Student: The binder, an antibody Fv, covers a patch of helices, strands and loops on a GGDEF domain-containing protein from Sulfolobaceae.

Target sequence: MDGIKAGLLKLKEITQDVKVFRFEDQYTLVGIAKVGCRDKSKIVDAVLDEVYKHGDEFNLTILLLTRDSFEKIKDSLGEDITERVLAGSEEVL

Starting design: VH: QVQLKQSGPGLVQPGGSLSITCTVSGFSLTSRNVHWVRQSPGKGLEWLGVIYYNGGTRYNTPFTSRLSINKDNSKSQVFFKMNSLQSNDTAIYYCARAFNILSYMFDYWGQGTLVTVSA VL: DIQMTQSPVILSVSPGERVSFSCRASQSVDYNLHWYQQRTNGSPRLLIKYIKYLQSGIPSRFSGSGSGTDFTLSINSVESEDIADYYCQQDDLYSATFGAGTKLELK

The two are predicted to dock like this:
Amino acid sequence: MDGIKAGLLKLKEITQDVKVFRFEDQYTLVGIAKVGCRDKSKIVDAVLDEVYKHGDEFNLTILLLTRDSFEKIKDSLGEDITERVLAGSEEVL
Amino acid sequence: QVQLKQSGPGLVQPGGSLSITCTVSGFSLTSRNVHWVRQSPGKGLEWLGVIYYNGGTRYNTPFTSRLSINKDNSKSQVFFKMNSLQSNDTAIYYCARAFNILSYMFDYWGQGTLVTVSA
Amino acid sequence: DIQMTQSPVILSVSPGERVSFSCRASQSVDYNLHWYQQRTNGSPRLLIKYIKYLQSGIPSRFSGSGSGTDFTLSINSVESEDIADYYCQQDDLYSATFGAGTKLELK
Repeated sequence: MDGIKAGLLKLKEITQDVKVFRFEDQYTLVGIAKVGCRDKSKIVDAVLDEVYKHGDEFNLTILLLTRDSFEKIKDSLGEDITERVLAGSEEVL
Repeated sequence: QVQLKQSGPGLVQPGGSLSITCTVSGFSLTSRNVHWVRQSPGKGLEWLGVIYYNGGTRYNTPFTSRLSINKDNSKSQVFFKMNSLQSNDTAIYYCARAFNILSYMFDYWGQGTLVTVSA
Repeated sequence: DIQMTQSPVILSVSPGERVSFSCRASQSVDYNLHWYQQRTNGSPRLLIKYIKYLQSGIPSRFSGSGSGTDFTLSINSVESEDIADYYCQQDDLYSATFGAGTKLELK
């Protein structure tokens, strides 16, 4: 939970719209922005570095998508837990 | 403990069919995708296809006409079938678990099944 | 079709030496570049995720780096148990492509 929240907050600093989805113990952080390939790598690096400060056993995928791409796949990502994580009420099992 | 156990080695005649059963434990087939990868001297490690947590499948393009992957969630079994084998299909065949529902990164592998297609 | 080229084919080192494995992609790869170890008669074992993050249980002597098309796996002090083949793999979320491998052997 602390690592996932830290990663989401870091991603929020870099992109304007963020989501986090959960499927069982698997998490997907989504940044919705238009960025080049090199900017994607820097963003992912920053987010992963922040998450891994809190441990090394996270099952996490990071997606940097346009709005159109996100809308196409969002229903396959699991449960949207973004507001619960940002509010600090989401428990990581 | 996550484990993937494969049925034993096979000898196949040219033009014959291959069937391998991958029995998993330590996770549910409704929680993770299972992939098939083979390893041969000619082509090294080669991704063949996947059965997703939800039952969908996807095959690498050269194999779409002769590869079928199925599963039985309640028995924790994944079934690999490939038809029309030729000598260049001689390889070690692996089942492997994906790290999560999106990735094509494999965190646990079966022991491999040596398949020999006699000339 | 992306191709992953690994070099050299064989690395020969003495115990305790630092060794580096090269992986080059024919096209730019984001962060979905992973490394596997395969010991003789064994199955591949995931070592490194996303260029540089160690899989749980992997010793800290392993590290990864790189970006774009050029990636490196390093062992900072080789131990006898590290004798294996090492593979890089690109993951584009719809397929997996492996390099041909680099064999690590002791002098």

Tutor: Every structure and binding verdict here comes from computation, not experiment. Binder residues are marked VH or VL and numbered sequentially along each chain; unmarked residues are the target's. Each variant is compared with the baseline, the best design so far.

Student: In the starting design, VH Arg32 grazes Asp25, Gln26 and Asn59, while VL Tyr31 packs against Val44 and Ile62 and hydrogen-bonds to the Ile62 backbone. Does VH Arg32Val + VL Tyr31Arg bind more tightly?

Tutor: No, predicted binding is far weaker, and no reliable pose emerges. Arginine may suit that hydrophobic patch poorly, but either change could be responsible.

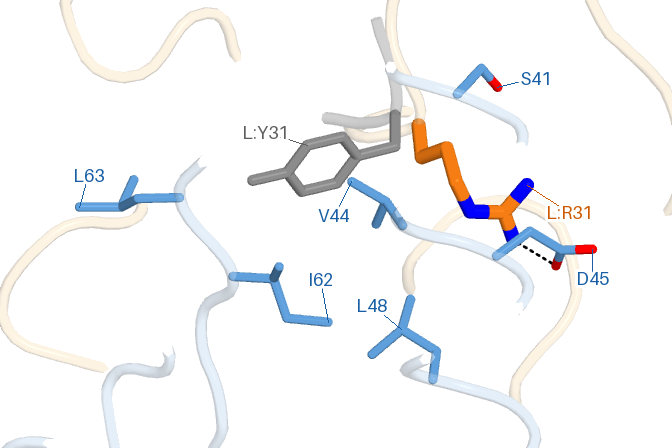
VL Tyr31Arg near Val44 and Ile62, with the old side chain gray, the new one orange and target residues blue. In every panel, a dashed line is a polar contact in that particular model; only those that persist from model to model count as bonds in the text.

Student: VH Tyr53 rests on Phe23; VL Tyr53 lies against Leu48 and Tyr52 and hydrogen-bonds to Asp49. Would VH Tyr53Ile + VL Tyr53Val bind weaker or stronger?

Tutor: Much weaker, most likely. The complex cannot be modelled confidently. Short, branched side chains probably cannot replace broad rings, though the two effects are inseparable.

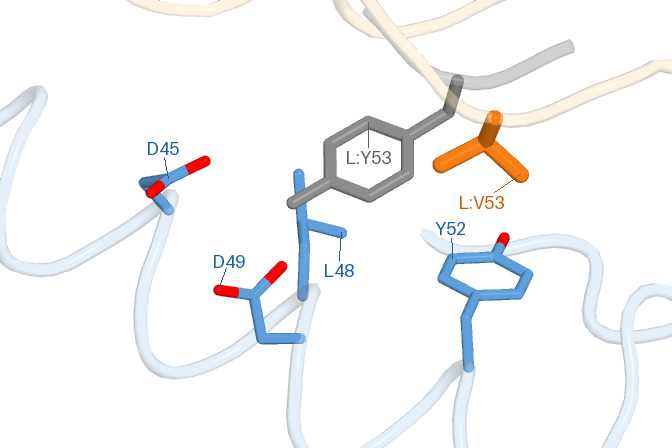
VL Tyr53Val beside Leu48, Asp49 and Tyr52.

Student: VH Ser31 hydrogen-bonds to Glu24, VH Ile101 packs on Phe23, and both backbones bond to Gln26. What is expected of VH Ser31Asp + VH Ile101Leu?

Tutor: Likely severely impaired binding, with no dependable pose. Aspartate could repel Glu24, or leucine's different branching could spoil the fit.

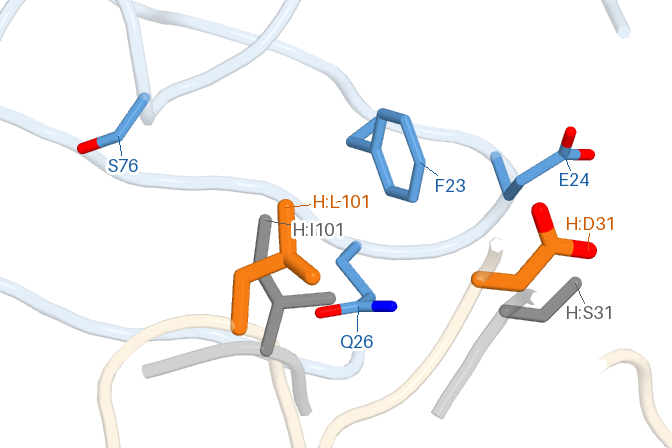
VH Ser31Asp + VH Ile101Leu near Phe23, Glu24 and Gln26.

Student: VH Phe99, in CDR-H3, packs against Asn59 and bonds to it through its backbone. Summarise the consequence of VH Phe99Leu.

Tutor: Reduced binding is predicted. Leucine still meets Asn59, but the hydrogen bond disappears, perhaps because the ring helps position the loop.

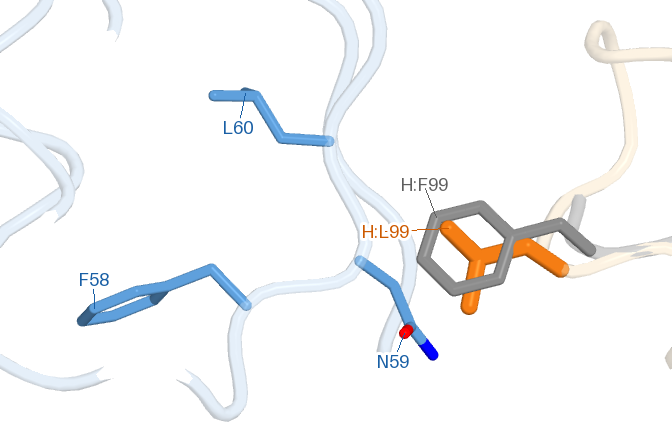
VH Phe99Leu beside Phe58, Asn59 and Leu60.

Student: VL Asp30, in CDR-L1, sits against Lys40. Does VL Asp30Tyr make the binder stickier?

Tutor: Yes, stickier in the model, and it becomes the baseline. Tyrosine keeps that contact, and neighbouring VL Tyr31 now reaches Leu48. A ring plausibly offers more surface to the lysine's hydrocarbon stem.

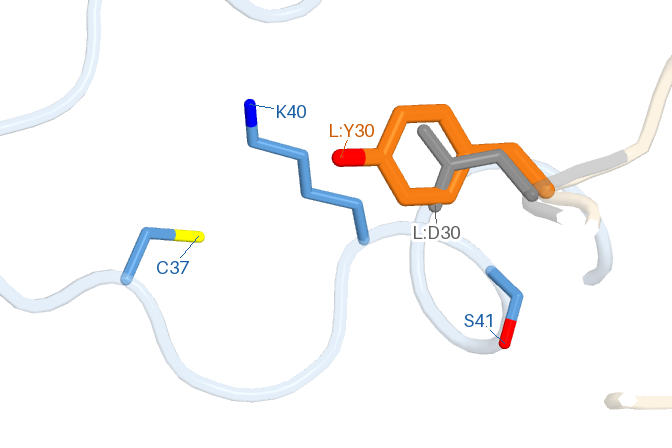
VL Asp30Tyr beside Lys40 and Ser41.

Student: VH Thr30 brushes Phe23 and Glu24, and VL Tyr53 contacts Leu48, Asp49 and Tyr52. Does VH Thr30Gly + VL Tyr53His tighten binding?

Tutor: No, predicted binding is essentially unchanged, so the baseline stays. Glycine skims only Phe23. Histidine loses the Asp49 bonds but still packs on Leu48 and Tyr52, suggesting that the ring matters most. Meanwhile, VH bonds to Asn59 give way to others with Gln26 and Tyr27, which may compensate.

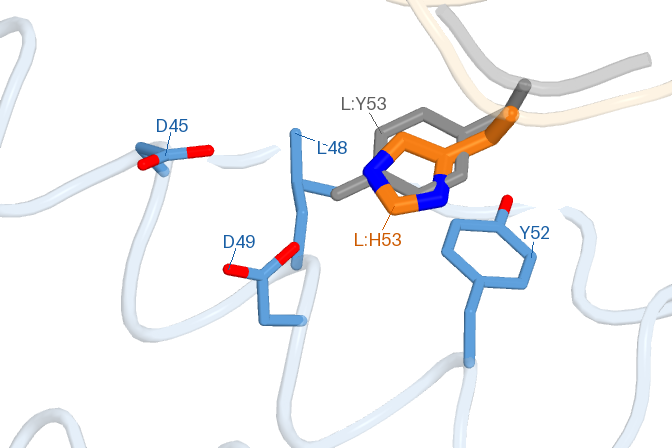
VL Tyr53His beside Leu48, Asp49 and Tyr52.

Student: VH Tyr104 has no lasting target contact, and VL Tyr30 leans on Lys40. Is VH Tyr104Phe + VL Tyr30Glu weaker or stronger?

Tutor: Weaker, most likely. Glutamate forms a salt bridge with Lys40, but VL Tyr31 loses Leu48. An exposed charge pair may be worth less than ring packing. VH Phe104 remains out of contact, though an indirect effect is possible.

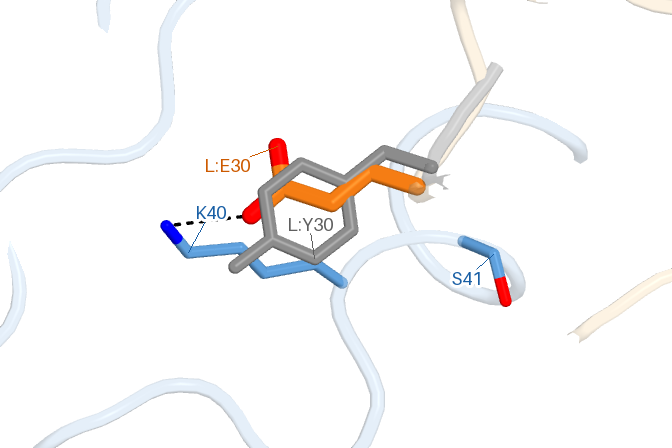
VL Tyr30Glu beside Lys40 and Ser41.

Student: VH Phe99 still packs on Asn59 and bonds to it. What is expected of VH Phe99Leu on this baseline?

Tutor: Likely greatly impaired binding. Leucine only grazes Phe58 and Asn59, and VH Asn100 also loses its Asn59 bond, as though the loop loosens.

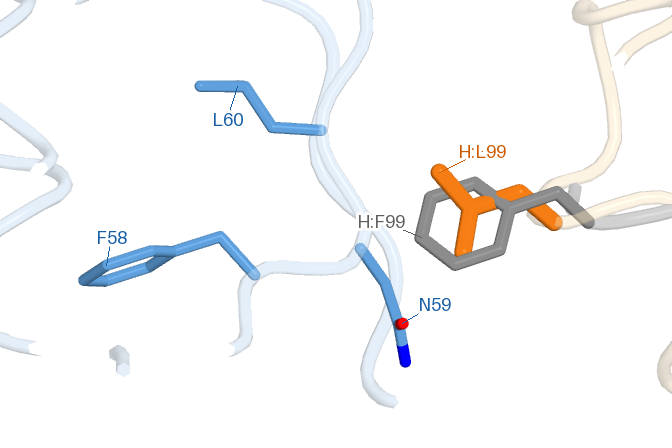
VH Phe99Leu near Phe58 and Asn59.

Student: VH Tyr53 touches Phe23, and VH Leu102 nestles among Thr28, Thr61 and Leu77. What follows from VH Tyr53Met + VH Leu102Tyr?

Tutor: Sharply reduced binding is predicted, without a credible pose. Tyrosine may be too bulky for that niche, or methionine a poorer partner for Phe23.

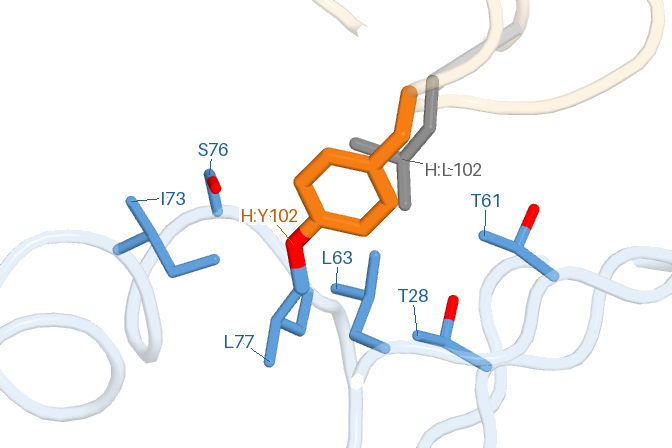
VH Leu102Tyr among Thr28, Thr61 and Leu77.

Student: Back to VL Tyr53, against Leu48, Asp49 and Tyr52. Is VL Tyr53Gly stickier?

Tutor: No, it is predicted to be far less sticky, and its placement is uncertain. Glycine removes the whole side chain, so this lone change supports the value of a ring here.

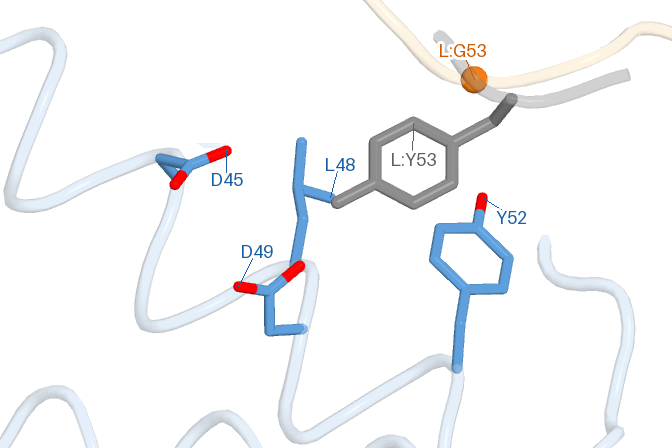
VL Tyr53Gly near Leu48, Asp49 and Tyr52.

Student: VL Tyr31 packs on Val44, Leu48 and Ile62 and bonds to the Ile62 backbone. Does VL Tyr31Leu bind more tightly?

Tutor: No, modelled binding is weaker. Leucine touches Val44 and Asp45 but loses Leu48 and Ile62. The site seems to want tyrosine's reach and hydroxyl as well as hydrophobicity.

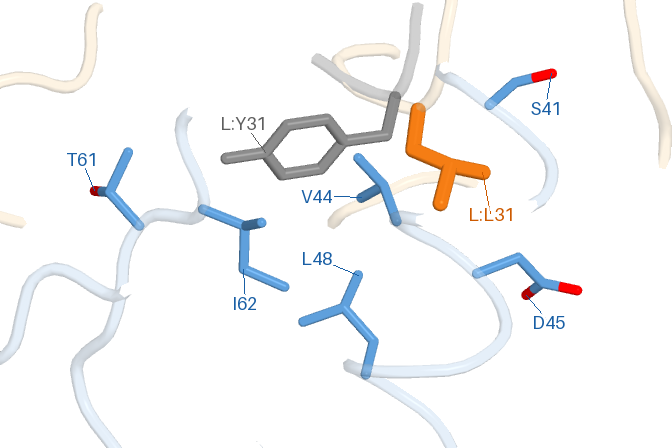
VL Tyr31Leu near Val44, Asp45, Leu48 and Ile62.

Student: VH Leu102 contacts Thr28, Thr61 and Leu77. Would VH Leu102Asn be weaker or stronger?

Tutor: Stronger, most likely, and it is the new baseline. Asparagine packs on Thr28 and Leu77 and hydrogen-bonds to Thr28 and the Leu77 backbone. Nearby, VH Asn100 trades its Thr61 bond for one to the Tyr27 backbone. A similarly sized amide appears to satisfy polar groups that leucine merely covers.

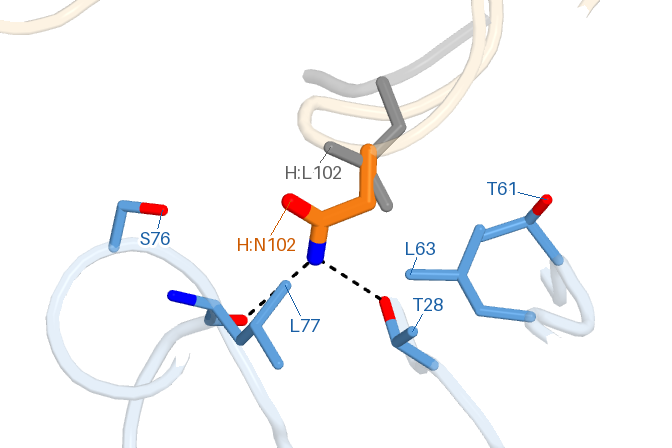
VH Leu102Asn among Thr28, Thr61 and Leu77.

Student: VH Phe99 keeps its Asn59 contacts, while VL Ser56, in CDR-L2, has no steady partner. What is expected of VH Phe99Leu + VL Ser56His?

Tutor: Likely improved binding, so both changes enter the baseline. Histidine packs against and hydrogen-bonds to Asp56 and Glu57. Leucine keeps only the Asn59 packing, while VH Arg32 gains a salt bridge with Asp25 and VH Ser103 a bond to Thr61. Since VH Phe99Leu alone hurts earlier baselines, histidine is the likelier contributor, but it is never tested separately.

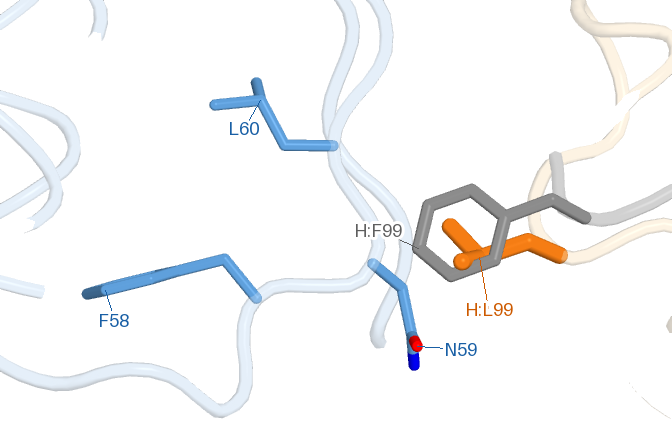
VH Phe99Leu beside Phe58, Asn59 and Leu60.

Student: VL Tyr50 packs on Leu48 and now bonds to the Ile62 backbone. Summarise the effect of VL Tyr50Ala.

Tutor: Greatly reduced binding is predicted, with no trustworthy pose. A methyl group presumably can neither cover Leu48 nor replace the bond to the strand.

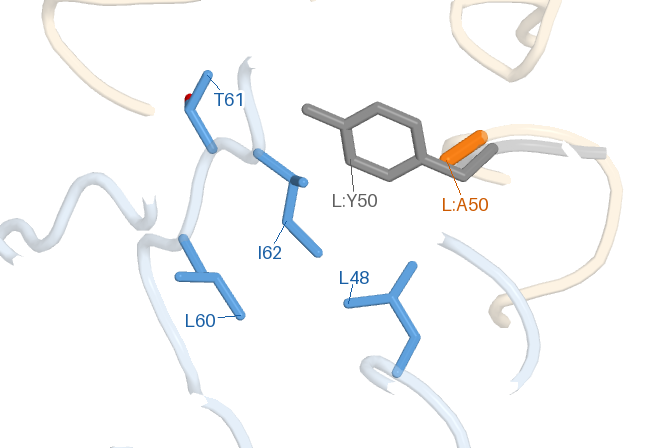
VL Tyr50Ala, laid onto the earlier design's pose, near Leu48 and Ile62.

Student: VH Ile101 packs on Phe23, with its backbone bonded to Gln26. Is VH Ile101Glu stickier?

Tutor: No, far less sticky by prediction, and no convincing complex forms. Burying a charge against Phe23 is probably costly.

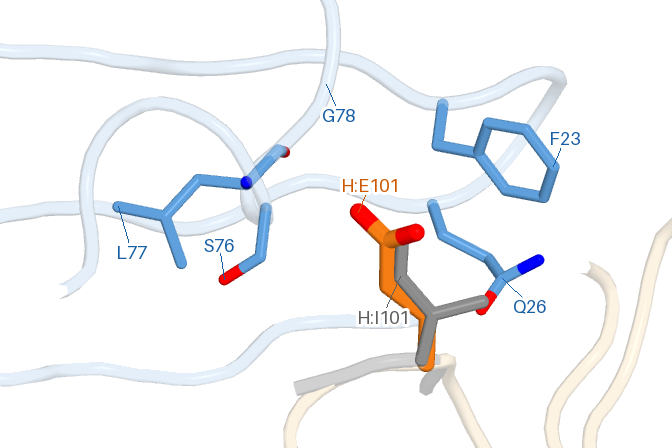
VH Ile101Glu near Phe23 and Gln26.

Student: With VH Ile101 on Phe23 and VL His56 on Asp56 and Glu57, does VH Ile101Thr + VL His56Tyr bind more tightly?

Tutor: No, computed binding is far weaker, and the pose is unresolved. Threonine offers Phe23 less hydrophobic surface, and tyrosine may fit the acidic loop poorly; either could explain it.

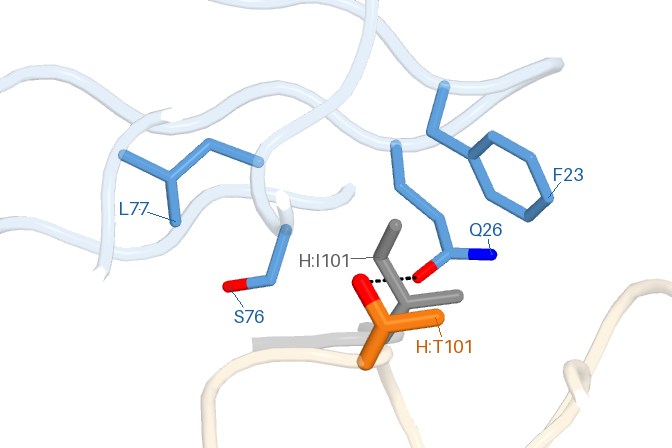
VH Ile101Thr near Phe23 and Gln26.

Student: Which design is best overall?

Tutor: The one carrying VH Phe99Leu + VH Leu102Asn + VL Asp30Tyr + VL Ser56His. Its interface is confidently modelled, and its predicted binding far exceeds the starting design's.

Final design: VH: QVQLKQSGPGLVQPGGSLSITCTVSGFSLTSRNVHWVRQSPGKGLEWLGVIYYNGGTRYNTPFTSRLSINKDNSKSQVFFKMNSLQSNDTAIYYCARALNINSYMFDYWGQGTLVTVSA VL: DIQMTQSPVILSVSPGERVSFSCRASQSVYYNLHWYQQRTNGSPRLLIKYIKYLQHGIPSRFSGSGSGTDFTLSINSVESEDIADYYCQQDDLYSATFGAGTKLELK

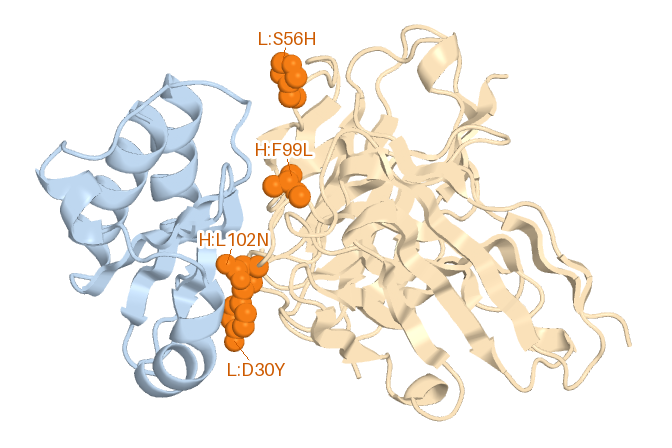
The final complex, target pale blue and binder pale orange, with side chains that differ from the start as orange spheres.

Student: So what does this target want from a binder?

Tutor: The predictions favor rings along the helix from Lys40 to Tyr52: tyrosine at VL 30, at VL 31 and VL 50, which also bond to a strand's backbone, and at VL 53, where histidine seems tolerable. Near Phe23 they favor keeping VH Ile101 and, less certainly, VH Tyr53 and VH Ser31. Compact hydrogen-bonding side chains suit the polar sites: asparagine at VH 102 and probably histidine at VL 56.

They argue against shrinking those VL rings to small or aliphatic residues, placing charge against Phe23, or changing VH 99 to leucine on its own. Paired changes also caution against bulk at VH 102 and against trading the ring at VL 30 for a salt bridge.